Client: What is the target, and where does the binder sit on it?

Consultant: It is an AcrR-family DNA-binding transcriptional regulator from Actinomycetes. The site is a mostly helical surface where nonpolar side chains and tyrosines lie among polar and charged residues.

Client: Here is the target sequence: MTPATRRRGGDLEAAIFDAVFAQLETVGYRRLTMEGVAAAARTGKAALYRRWRSKDELITDALKHVLPEPPTAPATGRVREDMLQILRTLRDTLLACRGAAFRVLKEESDDGKGLVHEVVRERLSTPVRDLLFQALEDAAARGEIRPAAATRQVANVGPAVIVYHNLTEGGAITDDYLVSVVDGILMPMLRP

The starting design is a 64-residue minibinder: MLSEKEKKDLKDVSEEAVKKLPSFFKKHHLSFHKDPGKAFAGLTEEERKELIEIANQFADEFFS

Predicted structure:
């Protein structure tokens, strides 16, 4: 064992989050405890409770830690490219959340599902849907698409298809798939 | 149609989302998984409007 006995703050936090995900995979949300995480991270409960008041706060921060920052508008001046870039961000973030955490949480309690949905809504769902709607509004203002097509209902189609595919196939969402969604589904709805 | 693995994975991912999935996605899910653009091209105008409605119901359940 090295002479170093105490992890630095960033290293300890990473170990704690790794322990959270390991516990979620092995025992699930309902059976996950602050004590179990502390043991798995080789730290004391006091260190956890100083930073997180509950397992829900801890799990929330662990989930946010592995998610990309919310996306920004691509603003390329072309609705096709803007939508494609935004949907690539959605795909990449879904892949980052893929794995034991989503599997375990989807099979646990309503409380666990609510916590995951809130994080996804805050860091992915709301920003992605807002950016798509913004891209449609900007495209309509440029005269690129029918103004009547610049709606939140239309903006939601791409995300819904992609997430449904992810949930049912469990595999990678290829760039060809995203292009097919944009060119074959979205663009036809936007053109006069 | 869905394979047995696909049915199991859908159920395991989100039981409530699966129960609330509109019949349209269920009816056409295999076609959309292979080539969503081609699947959409084969739809009537009524079916395209239905897709928009179903997609929003799913988005509201999953993302809200």
């Amino acid at each position: 064992m090295t002479p170093a006995t105490r992890r630095r703050g960033g290293d300890l936090e990473a170990a704690i989050f790794d322990a959270v995900f390991a516990q979620l995979e092995t025992v699930g949300y309902r059976r996950l405890t602050m004590e179990g995480v502390a043991a798995a991270a080789r730290t004391g409960k006091a260190a956890l409770y100083r930073r997180w008041r509950s397992k829900d706060e801890l799990i929330t921060d662990a989930l946010k830690h592995v998610l990309p920052e919310p996306p920004t508008a691509p603003a390329t001046g072309r609705v096709r490219e803007d939508m494609l870039q935004i949907l690539r961000t959605l795909r990449d973030t879904l892949l980052a959340c893929r794995g034991a955490a989503f599997r375990v949480l989807k099979e646990e309690s309503d409380d666990g599902k609510g916590l995951v949905h809130e994080v996804v809504r805050e860091r992915l769902s709301t920003p992605v849907r807002d950016l798509l709607f913004q891209a449609l509004e900007d495209a309509a203002a440029r005269g690129e698409i029918r103004p009547a097509a610049a709606t939140r209902q239309v903006a939601n189609v791409g995300p819904a298809v992609i997430v449904y595919h992810n949930l049912t196939e469990g595999g990678a969402i290829t760039d060809d798939y995203l292009v097919s969604v944009v060119d074959g589904i979205l663009m036809p709805m936007l053109r006069p | 149609m869905l394979s047995e693995k696909e049915k199991k994975d859908l159920k395991d991912v989100s039981e409530e989302a699966v129960k609330k999935l509109p019949s349209f996605f269920k009816k056409h899910h295999l076609s959309f998984h292979k080539d969503p653009g081609k699947a959409f091209a084969g739809l009537t105008e009524e079916e395209r409007k239905e897709l928009i409605e179903i997609a929003n119901q799913f988005a509201d359940e999953f993302f809200s």

Consultant: Residues numbered up to 64 will be the binder's, and those above 100 the target's. All structures and outcomes here are predictions, with no experimental measurements behind them.

Client: Does L21I make the binder less effective at binding the target?

Consultant: No, it is predicted to be about equally effective. In helix 1, leucine and isoleucine both rest against the target's Tyr164, so moving the side chain's branch point seems to matter little. The starting design remains the running best.

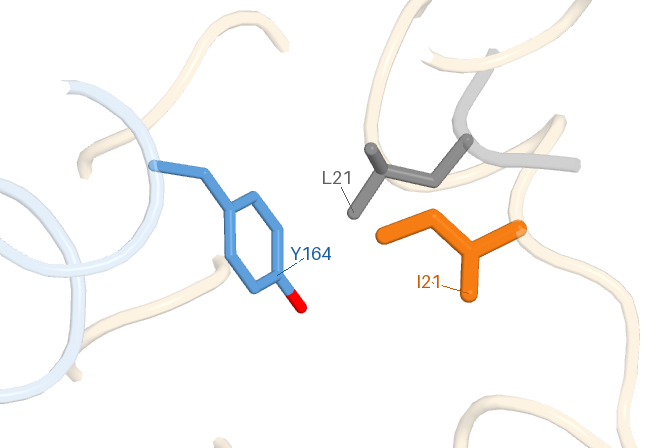
L21I beside target Tyr164, with the old binder laid onto the new pose; the old side chain is gray, the new one orange and target residues blue. In every panel, a dashed line is a polar contact in that particular model; the discussion ignores those that don't recur across predictions.

Client: Up, down or flat: how does the L10R, L21F, F25K mutant affect binding?

Consultant: Flat, by prediction, so it is not kept. In helix 1, Arg10 gives up leucine's contact with Thr168 and only grazes Gly170. Lys25 loses Tyr164, while Phe21 holds on to it in a shifted pose. The new ring may compensate for the lost one.

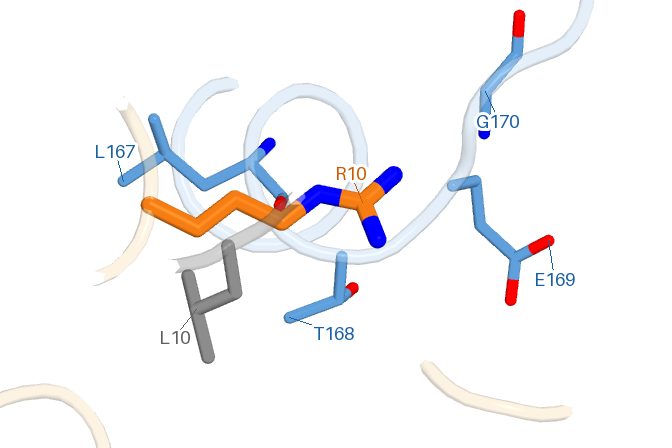
L10R near target Leu167, Thr168, Glu169 and Gly170.

Client: Is the L21T, F40L, F62Q mutant a weaker or stronger partner?

Consultant: Weaker, the prediction suggests. The pose moves, with Thr21 still meeting Tyr164. Leu40 in helix 2 keeps Ile185 but loses Met189, and Gln62 in helix 3 only brushes Leu167. Removing the aromatic rings probably leaves nonpolar surface less covered, though no single substitution can be blamed.

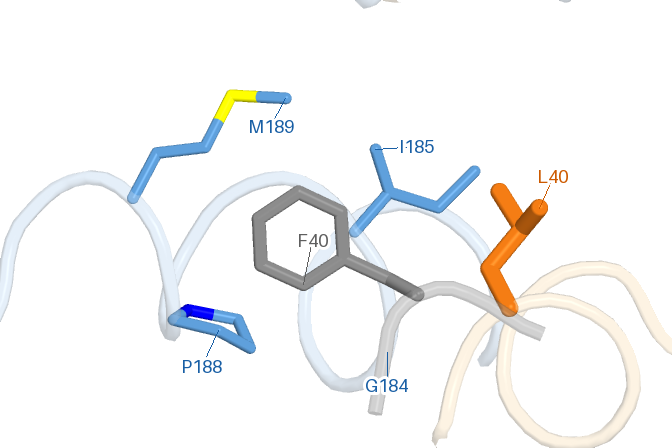
F40L near target Gly184, Ile185, Pro188 and Met189.

Client: Is it fair to say that L10I outperforms the running best?

Consultant: Yes, it is predicted to bind better and becomes the running best. The local contacts do not explain why: Leu10 lies against Thr168, whereas Ile10 has no steady partner. The benefit may be indirect, since farther along helix 1, Glu16 gains a salt bridge to the target's Lys106, which Lys20 also touches.

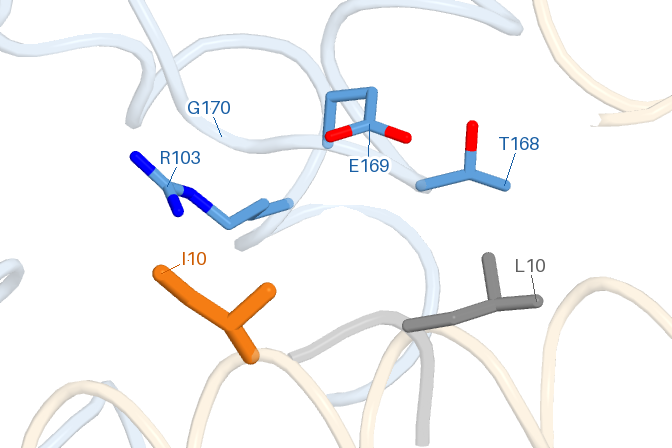
L10I near target Arg103, Thr168, Glu169 and Gly170, with the old binder laid onto the new pose.

Client: Following H33N and F63I, how does the binder compare with the running best?

Consultant: It is predicted to bind worse. In the loop, Asn33 loses histidine's hydrogen bonds to Thr168 and Glu169. In helix 3, Ile63 keeps Phe102, Pro159 and Val163 but no longer reaches Arg129 or Ala160. The pose shifts and the Glu16 salt bridge breaks, so several losses could contribute.

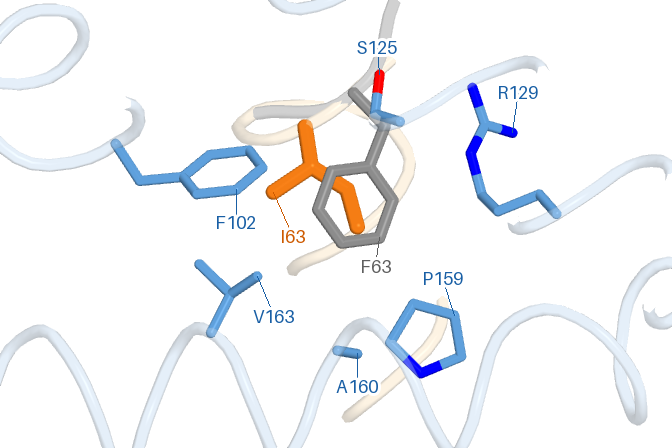
F63I among target Phe102, Ser125, Arg129, Pro159, Ala160 and Val163.

Client: Do F25H, P36V and E61R make the binder less effective?

Consultant: Yes, far less effective in the prediction. His25 loses phenylalanine's hold on Tyr164. At the start of helix 2, Pro36 sits against Tyr177, Ser180 and Val181, whereas Val36 meets Ile185 in an altered pose that also lacks the Glu16 salt bridge. Position 61 has no steady contact either way, making the other substitutions likelier causes.

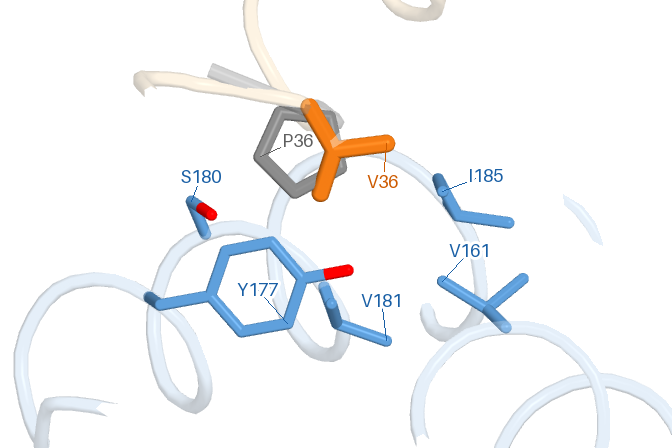
P36V near target Val161, Tyr177, Ser180, Val181 and Ile185.

Client: Does binding go up, down or stay flat with P22A, A59V and F63M?

Consultant: Up, as computed, and this mutant becomes the running best. Ala22 in helix 1 gains contact with Tyr164. In helix 3, Val59 reaches Arg129 and Ala160 as well as Asn156, while Met63 touches less than phenylalanine but keeps Pro159, Val163 and its backbone hydrogen bond to Ser125. The pose shifts away from Lys106, and the binder's Phe32 meets His165, Glu169 and Tyr177. The added packing plausibly helps, but the credit belongs to the set.

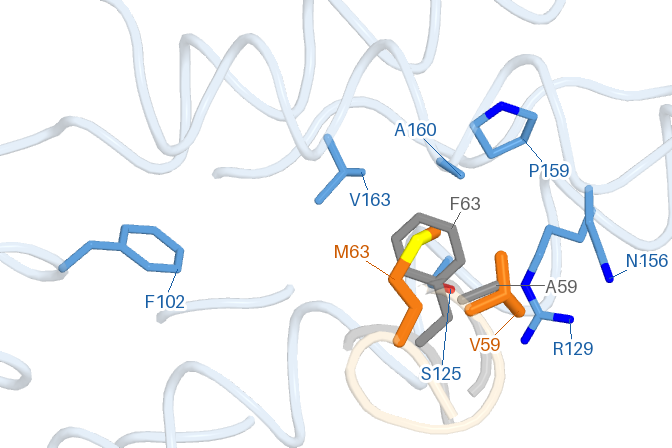
F63M and A59V among target Ser125, Arg129, Asn156, Pro159, Ala160 and Val163.

Client: Is the D9N, L51F, F62I mutant a weaker or stronger partner?

Consultant: Apparently neither, in the prediction, so it is set aside. Position 9 has no steady contact before or after. In helix 3, Phe51 keeps Val157 and Val161 but loses Ile185, and Ile62 only skims Val163 and Leu167. The shifted pose rearranges hydrogen bonds around Ser180, which may offset those losses.

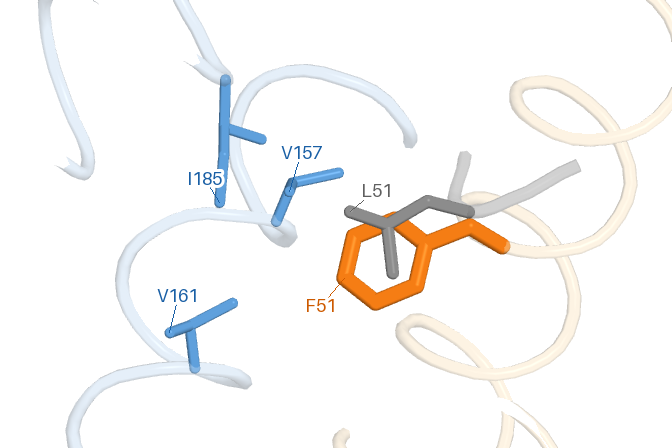
L51F beside target Val157, Val161 and Ile185.

Client: Would you say the L21A, P36A, R48Y mutant outperforms the running best?

Consultant: No, it is predicted to underperform by a wide margin. Ala21 no longer reaches Tyr164, and Ala36 hardly meets Tyr177, which the binder's Ala39 and Phe40 also lose. In helix 3, Arg48 stretches across Ile185, Pro188 and Met189, while tyrosine keeps only Met189. Thinner packing in several places probably adds up.

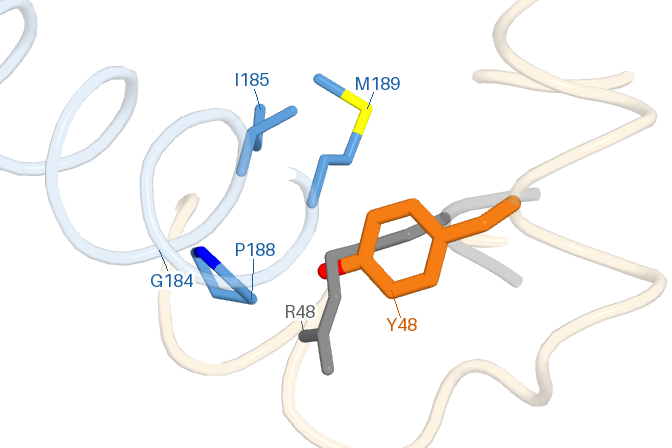
R48Y near target Gly184, Ile185, Pro188 and Met189.

Client: After L51M and V59N, how does binding compare?

Consultant: It is expected to be far worse. Leu51 nestles against Val157, Val161 and Ile185, whereas methionine makes only glancing contact. Asn59 gains a hydrogen bond to the backbone of Asn156 but loses Arg129. That bond may not repay the cost of stripping water from an amide, though the two substitutions cannot be separated.

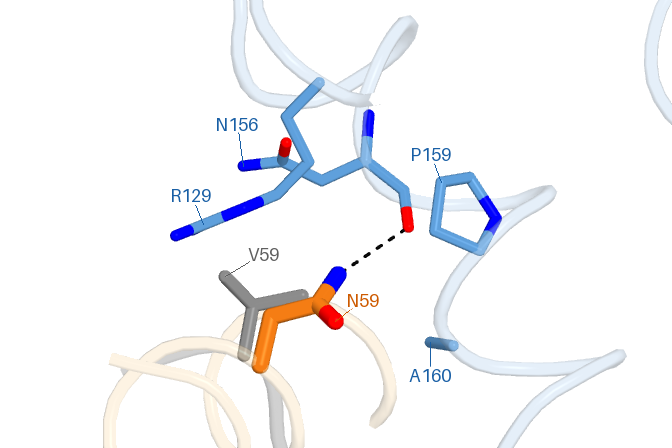
V59N among target Arg129, Asn156, Pro159 and Ala160.

Client: Do G37Y, A39Q and I52R render the binder less effective?

Consultant: No, modelled binding is about equal, and the running best stands. In helix 2, Tyr37 gains a hydrogen bond to Asp176 while Gln39 loosens from Tyr177. Arg52 in helix 3 loses Met189 but keeps Gln153 and Val157, perhaps through the nonpolar stem of its side chain. Gains and losses may cancel.

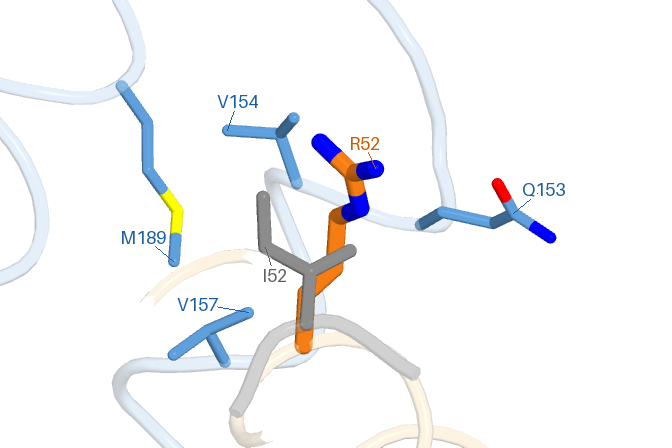
I52R near target Gln153, Val154, Val157 and Met189.

Client: Up, down or flat for K8S, A39Y and M63E?

Consultant: Down, by prediction. Position 8 has no steady partner either way, and Tyr39 loses Tyr177 as the pose moves. Glu63 forms a salt bridge with Arg129 but abandons methionine's contacts with Pro159 and Val163. Covering that nonpolar patch may be worth more than pairing the charge beside it.

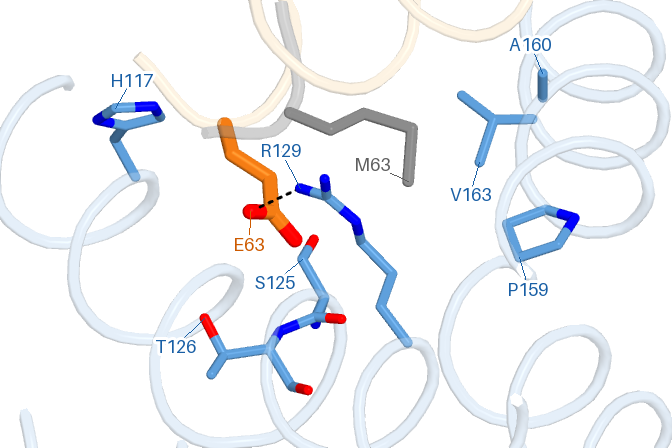
M63E among target Ser125, Arg129, Pro159 and Val163.

Client: Do F25H, L43Y and A55I give a weaker or stronger partner?

Consultant: Weaker, according to the prediction. His25 loses Val161 and only grazes Tyr164, Tyr43 in a loop loses a faint contact with Ile185, and Ile55 in helix 3 meets Val157 as alanine does. The pose shifts, and Ala22 leaves Tyr164. Both mutants carrying F25H fare poorly, hinting that a polar ring suits this spot less, but neither isolates it.

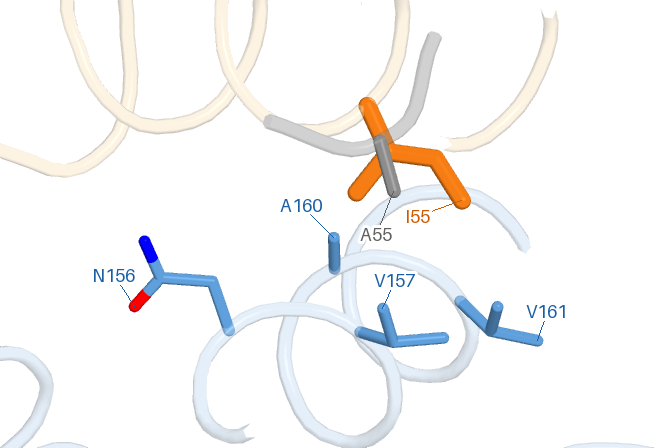
A55I beside target Asn156, Val157, Ala160 and Val161.

Client: Is it accurate to say that L21Y outperforms the running best?

Consultant: No, its computed binding is worse. Tyr21 keeps Tyr164 and adds Ala160, but the pose changes, Ala22 loses Tyr164, and Phe32 loses His165 and Tyr177. Phenylalanine is tolerated here in an earlier combination, so the trouble may be the hydroxyl or the changed surroundings rather than the ring itself.

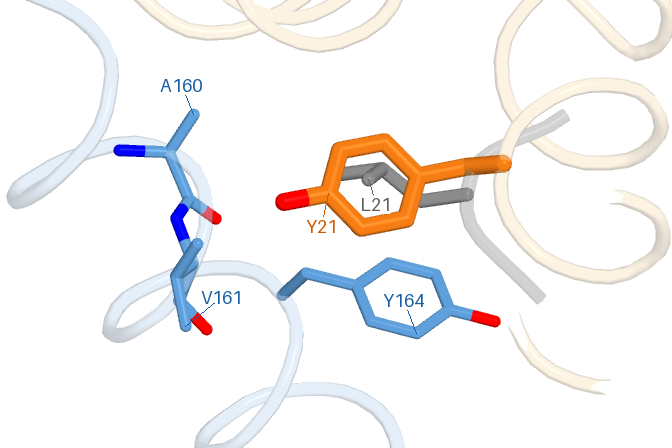
L21Y beside target Ala160, Val161 and Tyr164.

Client: Following V13F, how does the binder compare?

Consultant: It is predicted to bind comparably and is not carried forward. Val13 in helix 1 has no steady contact, while the larger phenylalanine reaches Leu167. The binder's Phe62 already touches that leucine, which may be why more coverage adds little.

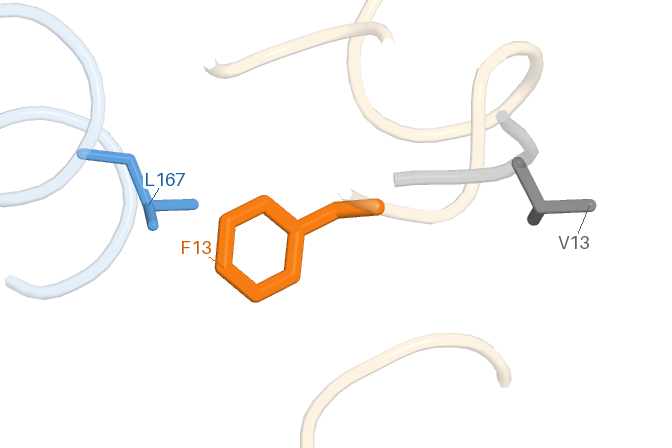
V13F beside target Leu167, with the old binder laid onto the new pose.

Client: Do V18I and F32N leave the binder less effective?

Consultant: No, it is predicted to be more effective and becomes the running best. Yet both positions loosen: Ile18 in helix 1 only brushes Tyr164 and Leu167, and Asn32 in the loop gives up His165 and Tyr177, just grazing Glu169. Elsewhere, Gly37 replaces Pro36 in making a backbone hydrogen bond to Ser180, and Arg48 trades Ile185 for a hydrogen bond to the backbone of Gly184. A smaller loop residue might let that region settle, but the contacts give no clear explanation.

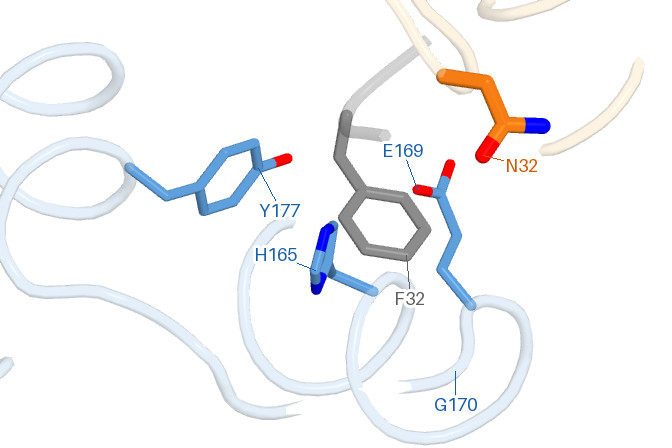
F32N near target His165, Glu169, Gly170 and Tyr177.

Client: Is binding up, down or flat with I52V?

Consultant: Flat, as modelled, so Ile52 stays. Valine meets the same Gln153, Val157 and Met189, suggesting that isoleucine's extra carbon contributes little.

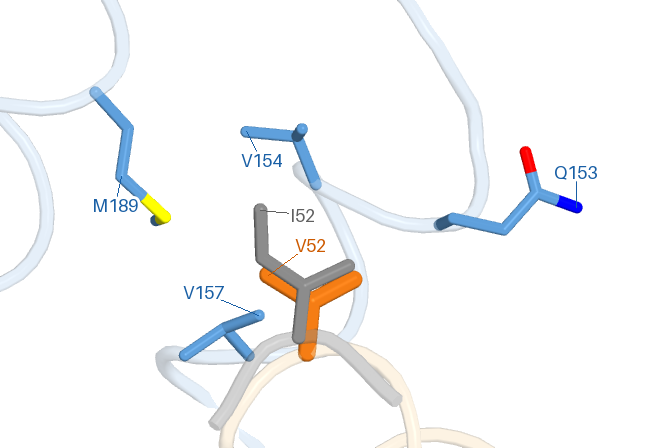
I52V near target Gln153, Val154, Val157 and Met189.

Client: Is the V13F, I18L, H33N mutant a weaker or stronger partner?

Consultant: Neither, it appears from the prediction, and it is not kept. Leu18 settles against Tyr164 while the binder's Phe58 loses it, possibly an even trade, and Gly37 drops its bond to Ser180. Positions 13 and 33 have no steady contact before or after, so this time H33N has no hydrogen bonds with the target to lose.

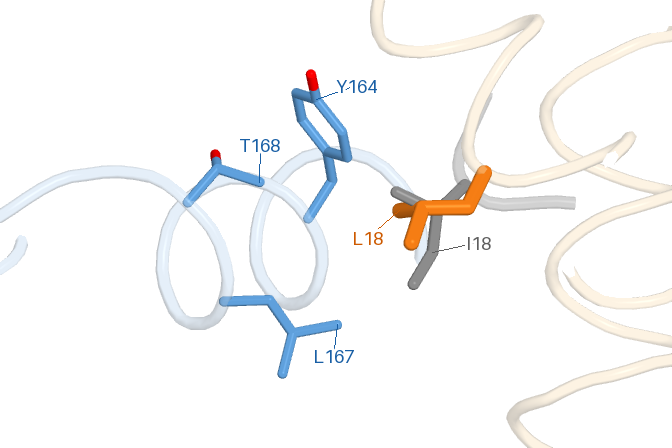
I18L beside target Tyr164, Leu167 and Thr168.

Client: Which design is best overall?

Consultant: The one carrying L10I, V18I, P22A, F32N, A59V and F63M. It is predicted to bind far better than the start, with a confidently modelled interface. Its sequence is: MLSEKEKKDIKDVSEEAIKKLASFFKKHHLSNHKDPGKAFAGLTEEERKELIEIANQFVDEFMS

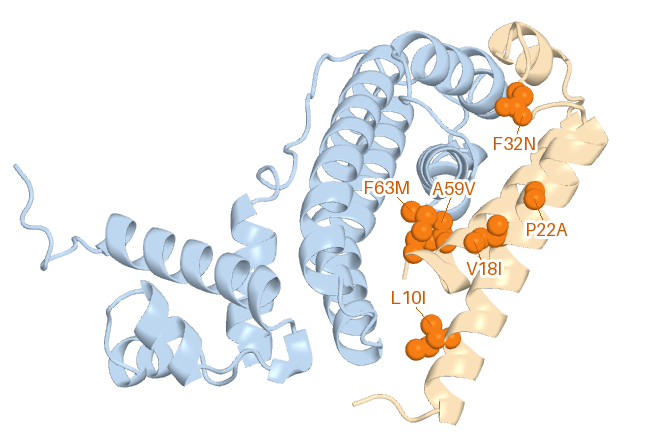
The whole final complex, with the target pale blue, the binder pale orange and side chains that differ from the start as orange spheres.

Client: What does this target want from a binder?

Consultant: The predictions favor broad nonpolar coverage supported by hydrogen bonds. Around the target's Tyr164, they favor Leu21 or isoleucine there, with Ala22 and Phe25. In helix 2, Pro36 rests on Tyr177, the backbone of Gly37 bonds to Ser180, and aromatic Phe40 spans the surface from Tyr177 to Ile185.

Helix 3 carries much of the rest. Long Arg48 reaches Gly184, Pro188 and Met189, nonpolar Leu51, Ile52 and Ala55 surround Val157, and the amide of Asn56 bonds to Gln153 and Asn156. Phe58 and Phe62 cover Leu167, compact Val59 meets Arg129 and Asn156, and Met63 covers Pro159 and Val163. Positions 13 and 52 look tolerant, while Ile10, and Ile18 together with Asn32, are favored despite little direct contact.

The predictions disfavor tyrosine at 21. Less certainly, because these substitutions come in groups, they also disfavor alanine at 21, histidine at 25, replacing Pro36 or Arg48, shrinking Phe40, and trading nonpolar packing at 59 or 63 for a polar bond.